A tryptophan on one of the target's helices offered a broad aromatic face at the binding site, with isoleucine, leucine and methionine side chains nearby. The target was a DNA-binding protein from Bacillales, and its partner was a minibinder of 67 residues.

Target sequence: MKPVHEDETKMLMQSVGCNLRKLRKERKLSLEELAALTGVSKLTLGNIERGDTNPTIGMMWKISKQLEVPLMALLKPGNAVSISRAGEGPKYDSDHPGWTLEPMFSDVREKLEMHRAYVQPHTVYIPENHHAGTIEIVTVMAGSIELTIGEKTYSLQTFDSIQFSATESHRYHNAGGEEAVLHLTMCYP

Starting binder sequence: RLKISSPGALRRATEALERALQRFYEADPELSIAEALARLSERYETPFGTPESYEDLGPHFEQEERR

Predicted starting complex, target first:
Amino acid sequence: MKPVHEDETKMLMQSVGCNLRKLRKERKLSLEELAALTGVSKLTLGNIERGDTNPTIGMMWKISKQLEVPLMALLKPGNAVSISRAGEGPKYDSDHPGWTLEPMFSDVREKLEMHRAYVQPHTVYIPENHHAGTIEIVTVMAGSIELTIGEKTYSLQTFDSIQFSATESHRYHNAGGEEAVLHLTMCYP
Amino acid sequence: RLKISSPGALRRATEALERALQRFYEADPELSIAEALARLSERYETPFGTPESYEDLGPHFEQEERR
Repeated sequence: MKPVHEDETKMLMQSVGCNLRKLRKERKLSLEELAALTGVSKLTLGNIERGDTNPTIGMMWKISKQLEVPLMALLKPGNAVSISRAGEGPKYDSDHPGWTLEPMFSDVREKLEMHRAYVQPHTVYIPENHHAGTIEIVTVMAGSIELTIGEKTYSLQTFDSIQFSATESHRYHNAGGEEAVLHLTMCYP
Repeated sequence: RLKISSPGALRRATEALERALQRFYEADPELSIAEALARLSERYETPFGTPESYEDLGPHFEQEERR
């Protein structure tokens, strides 16, 4: 169980307010116009934008629907600077022994994800490939990796990068004797 | 805990979180957004933007969306 701290609630309310103001301004709407569109009073919308209130899920849902965005776009963290420190993030278990992911950044609004992959020696990993229009960029941060895309295999050394369409079948192989560390970037359409 | 085999699985789990929030709205629209997110963290063990496990979202999401 992960309790919500007062600092986390305050940061959330500030993030929601910042996101709402940005979305409203992008659409060139006044607070009065947004109130008319959403059925939420101008006063309440102003309080939300200032981070002064903890709105109900029903209120936020109405706003997200009228702005035609997912609710999560209003709720994402608004930090100006984020740092991902290697080894300190959560690591997800995988069905593939020797392949471990550590998330770095995920930004639904910017349609971008970054992850670290820790690839043990001799590991072969074949990911799912399906998002049409998705670009994948792989950078080797330590060790080396063989990346097969379609019928071609590319050998990548430390600091090499490759960009390819994620709709292509691809396979990772650490043919070396040392752990490889990769930064994986996914850019969605 | 979710199991993530590819970066695309994170996006799918984010979409599953969106649907779970919709169900909270349908059950209790007066629930505050901070409380709704706290319940998601307890139930699905996922932080915003940095999920710890997508495996829990998958099974729980399917069970809760059967209607």

All structures and effects on binding described here came from computational prediction, and none was measured in a laboratory.

In the starting model, the binder's first helix ran past that tryptophan, Trp61, and the target's Ile57, Leu71 and Met72. Its opening loop lay against the target's strands and the loop bearing Tyr92, while its second helix reached the target's Leu12. Each design was made by editing the best binder so far, called the reference, and was compared with it.

The first design put alanine in place of Asp28 and glycine in place of Ala34, and this form was predicted to grip the target less tightly. Asp28 had only grazed the target's Ile57, while the backbone of Ala34 had hydrogen-bonded to the target's Asn54. The edited binder could not be placed reliably. Glycine may have loosened the second helix, but the effects of the two edits could not be separated.

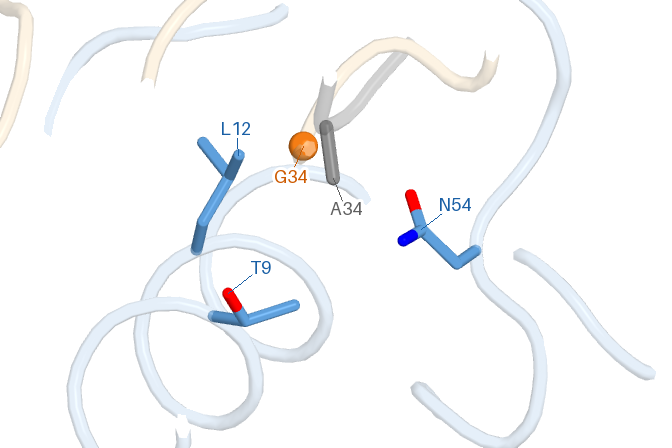
Glycine in place of Ala34 is shown near target Thr9, Leu12 and Asn54, with the old side chain gray, the new residue orange and the target's residues blue. Here and below, any dashes link polar atoms that lie close in one sampled model; the text follows the consensus of the predictions, so the two can differ.

Valine in place of Glu18 rendered the binder less sticky in the prediction. From the first helix, the glutamate had rested against the target's Pro70 and Leu71 and hydrogen-bonded to the backbone of Leu71 and Met72. A valine side chain cannot make such bonds, which may explain why no dependable binding arrangement emerged.

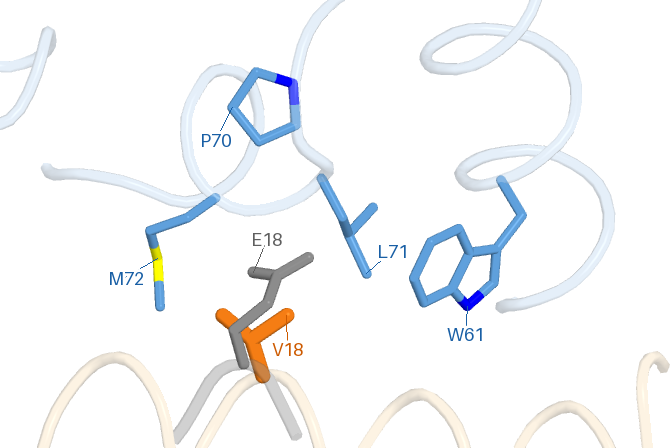
Valine in place of Glu18, with target Trp61, Pro70, Leu71 and Met72.

With leucine in place of Ile4 and aspartate in place of Glu55, the modelled interface became stronger. In the opening loop, Leu4 kept the contact with the target's Tyr92 and the backbone hydrogen bond to its Asp93, but no longer met its Leu101. Position 55, in the third helix, had no lasting contact before or after. The contacts did not explain the gain, and both edits entered the reference.

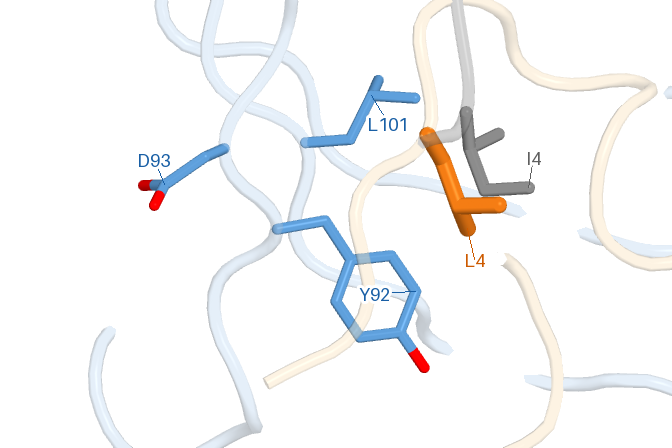
Leucine in place of Ile4, with target Tyr92, Asp93 and Leu101.

Phenylalanine in place of Tyr25 seemed to hurt predicted binding. Either ring, projecting from the first helix, lay against the target's Ile57, Gly58 and Trp61. The edit removed only a hydroxyl group, whose apparent value the contacts left unexplained.

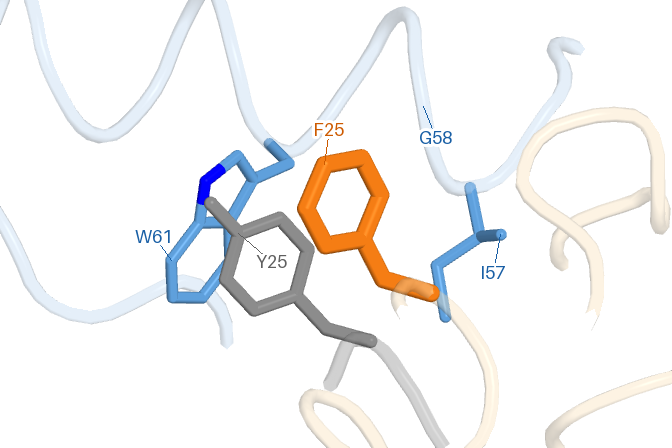
Phenylalanine in place of Tyr25, with target Ile57, Gly58 and Trp61.

The next design carried arginine in place of Ala38 and glutamate in place of Asp56; computed affinity rose relative to the reference. Ala38, on the second helix, had scarcely reached the target's Val4, whereas the longer arginine lay against its His5. The binder's Phe48 also met that histidine, and its Leu4 gained the target's Leu101 and Pro103. Position 56 made no stable contact, although an indirect contribution remained possible. Both edits were kept.

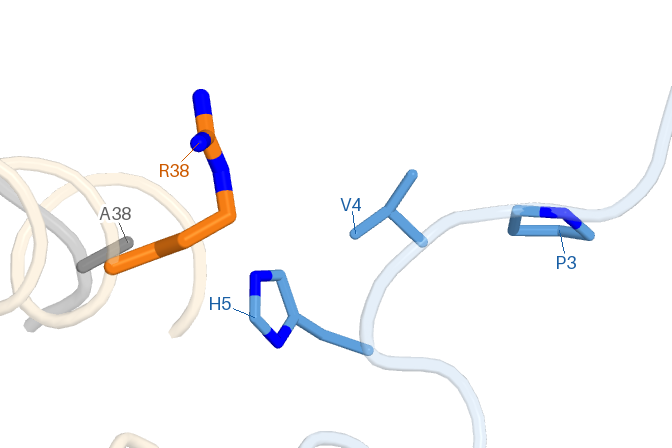
Arginine in place of Ala38, with target Pro3, Val4 and His5.

A binder with threonine in place of Ser6 and lysine in place of Glu30 was expected to hold the target less tightly. Both loop positions stayed marginal: residue 6 brushed the target's Leu101 and Tyr125, and now Glu128 too, while residue 30 brushed its Thr56. Such light contacts offered no clear reason for the decline.

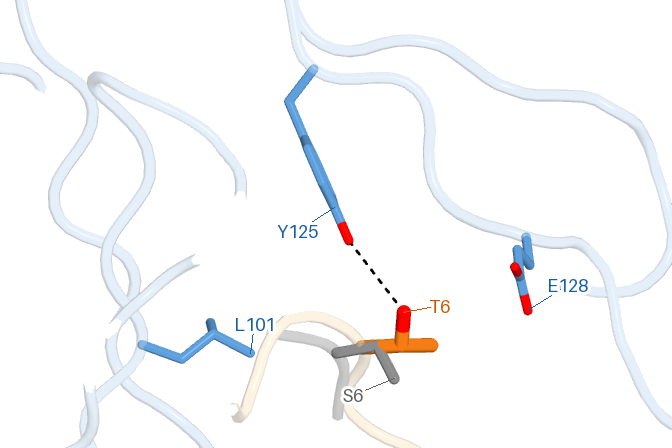
Threonine in place of Ser6, with target Leu101, Tyr125 and Glu128.

Arginine in place of Lys3, together with isoleucine in place of Leu4, made the modelled binder less adherent. Arg3 formed a salt bridge with the target's Asp95, which the lysine had simply leaned on. Ile4, however, kept only the target's Tyr92, losing Leu101, Pro103 and the backbone bond to Asp93. Isoleucine branches close to the backbone and may have suited this loop less well, in keeping with the earlier gain with leucine, though neither design isolated that edit.

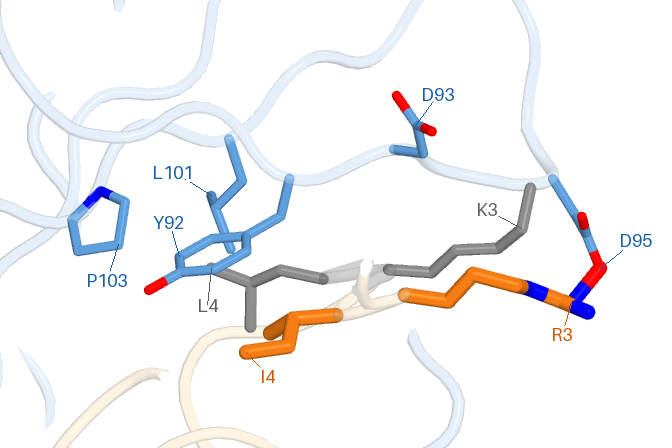
Isoleucine in place of Leu4 and arginine in place of Lys3, with target Tyr92, Asp93, Asp95, Leu101 and Pro103.

With valine in place of Pro7 and leucine in place of Ser32, the predicted interface became far weaker. The proline had nestled against Leu101 and Met186 on the target's strands, and the serine had hydrogen-bonded to the target's Asn54. No trustworthy placement of the binder remained. The cause could have been the loss of proline's rigidity in one loop, of a small polar group in the other, or both.

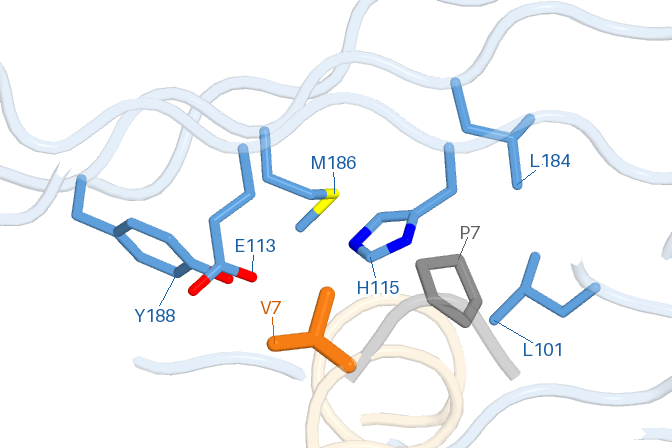
Valine in place of Pro7, with target Leu101, Glu113, His115, Leu184, Met186 and Tyr188.

Serine in place of Arg38 appeared to harm computed binding. The short serine hardly reached the target's His5, and the binder's Phe48 lost its hold on both that histidine and the target's Glu8. This single edit suggested that arginine's reach helped hold the binder against the start of the target chain.

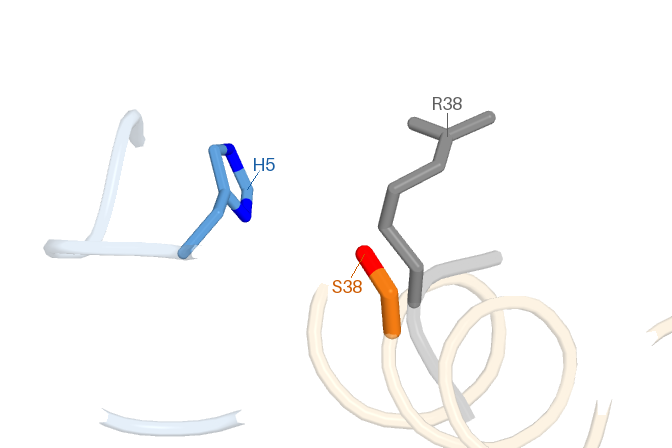
Serine in place of Arg38, with target His5.

Methionine in place of Pro59 came next; predicted affinity rose far above that of the reference. The proline, in the third helix, had made no persistent contact, but methionine settled against the target's Tyr92. In the binder's opening loop, Leu2 gained a backbone hydrogen bond to target Asp93, Ser5 a hydrogen bond to target Ser94, and Pro7 a contact with target Leu184. A flexible, sulfur-bearing side chain suits an aromatic face, and removing proline may also have steadied the helix. This design became the reference.

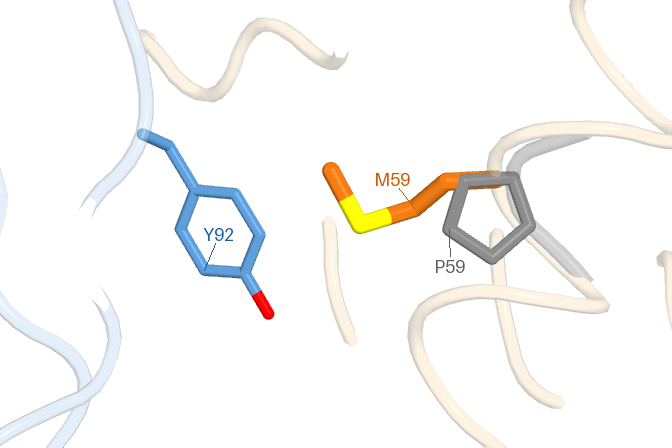
Methionine in place of Pro59, with target Tyr92.

The form with tyrosine in place of Arg1 and tryptophan in place of Ser5 was predicted to grip less firmly. Tyr1 gave up the arginine's contact with the target's Asp93. Trp5 lay against the target's Tyr92, Leu101, Pro103 and His115 and made new hydrogen bonds, but the serine's bonds to target Ser94, Asp95, Trp99 and Tyr125 disappeared. The added bulk apparently did not repay what the two edits removed.

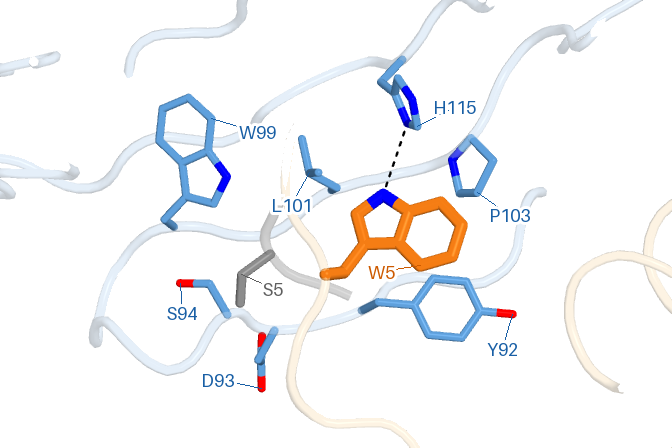
Tryptophan in place of Ser5, with target Tyr92, Asp93, Ser94, Trp99, Leu101, Pro103 and His115.

Leucine in place of Pro51 and tyrosine in place of Asp55 left the binder about as sticky as before in the prediction. In the third helix, the proline's packing against the target's Pro77 gave way to glancing contacts. Tyr55 traded a salt bridge with the target's Lys76 for packing and a hydrogen bond with its Ser106. Gains and losses may have cancelled, and the reference was retained.

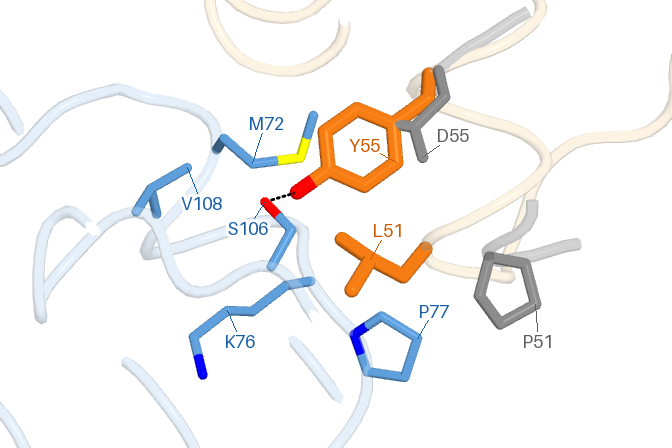
Leucine in place of Pro51 and tyrosine in place of Asp55, with target Met72, Lys76, Pro77, Ser106 and Val108.

With tryptophan in place of Leu37, the computed interface became much weaker. This second-helix position still touched the target's Leu12 and now reached its Met72. Farther away, however, the binder's Leu2 and Leu4 lost their backbone bonds to target Asp93, and its Lys3 lost a salt bridge to target Asp95. The large ring may have shifted the binder enough to unseat its opening loop.

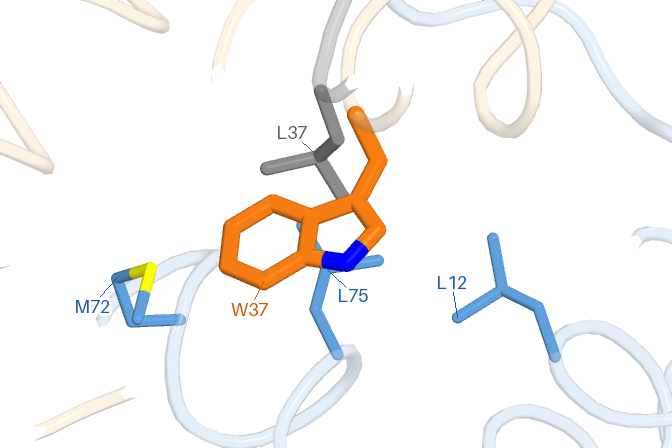
Tryptophan in place of Leu37, with target Leu12, Met72 and Leu75.

Leucine in place of Ser5, paired with serine in place of Tyr25, seemed to impair modelled binding. Leu5 preserved the backbone bonds to the target's Trp99 and Tyr125 but lacked a hydroxyl for bonding to its Ser94 and Asp95. Ser25 still met the target's Ile57 but not its Gly58. Either loss could have mattered.

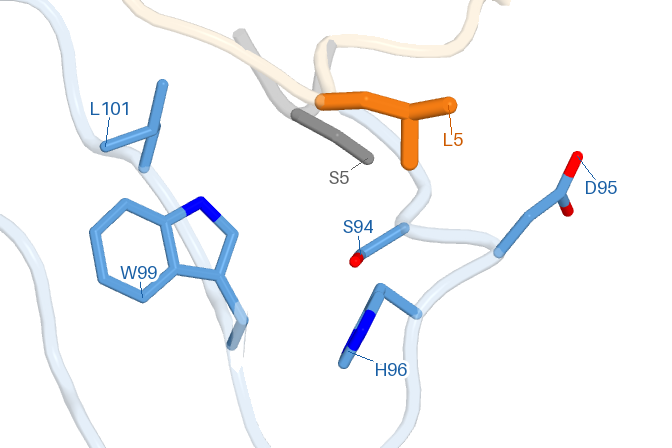
Leucine in place of Ser5, with target Ser94, Asp95, His96, Trp99 and Leu101.

Another design had valine in place of Phe24; predicted affinity increased over the reference. The phenylalanine, on the first helix, had merely skimmed the target's Ile57, while the smaller valine fitted against it. The binder's Ala34 gained contact with target Thr9 and a backbone bond to target Asn54, and its Phe48 gained a backbone bond to target Glu8. The compact side chain perhaps let the binder seat more closely, and the edit was kept.

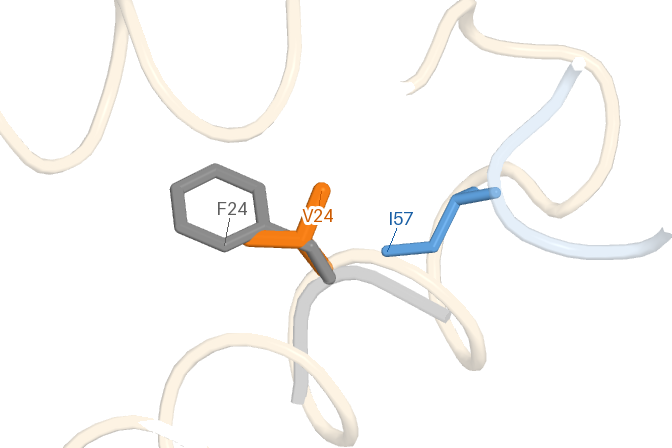
Valine in place of Phe24, with target Ile57.

With isoleucine in place of Glu18 and methionine in place of Arg38, the binder was expected to hold the target more loosely. Met38 maintained the contact with the target's His5. Ile18 lay against the target's Trp61, Leu71 and Met72 but could not hydrogen-bond to the backbone there. The earlier result with valine made the loss of glutamate a likely cause, although the second edit may have contributed.

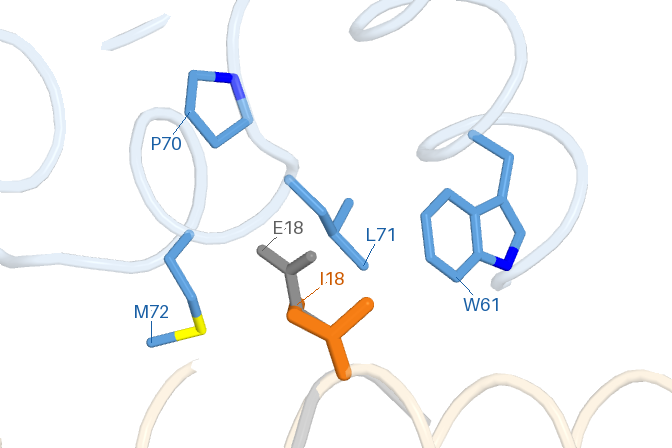
Isoleucine in place of Glu18, with target Trp61, Pro70, Leu71 and Met72.

The best design overall was therefore the one that introduced Val24, carrying also Leu4, Arg38, Asp55, Glu56 and Met59. It was predicted to bind far better than the starting binder, and its interface was modelled with confidence.

Final binder sequence: RLKLSSPGALRRATEALERALQRVYEADPELSIAEALRRLSERYETPFGTPESYDELGMHFEQEERR

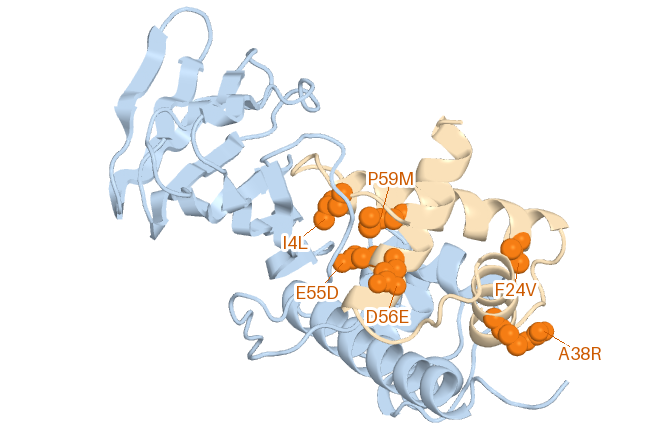
The whole final complex, with the target pale blue, the binder pale orange and the side chains that differ from the start as orange spheres.

The predictions favored an opening loop that paired its backbone with the target's Asp93. In that loop, they preferred leucine at position 4 against target Tyr92, Leu101 and Pro103, a small hydrogen-bonding serine at 5, and proline at 7 against the target's strands, although each of these preferences rested on paired edits. Methionine at binder position 59, also against target Tyr92, brought the largest predicted gain.

Along the binder's first helix, the predictions favored glutamate at 18 to bond with the backbone of target Leu71 and Met72, a compact valine at 24 against target Ile57, and tyrosine at 25 beside target Trp61. The binder's Pro29 and Leu31 through Ala34 supplied hydrogen bonds along the target's stretch from Asn54 to Gly58. The second helix did best with a moderately sized leucine at 37 against target Leu12 and a long arginine at 38 against target His5. The changes to avoid, by these predictions, were hydrophobic replacements for the binder's hydrogen-bonding side chains at 18 and probably at 5 and 32, removal of the hydroxyl at 25, a short side chain at 38, and a bulky ring at 37.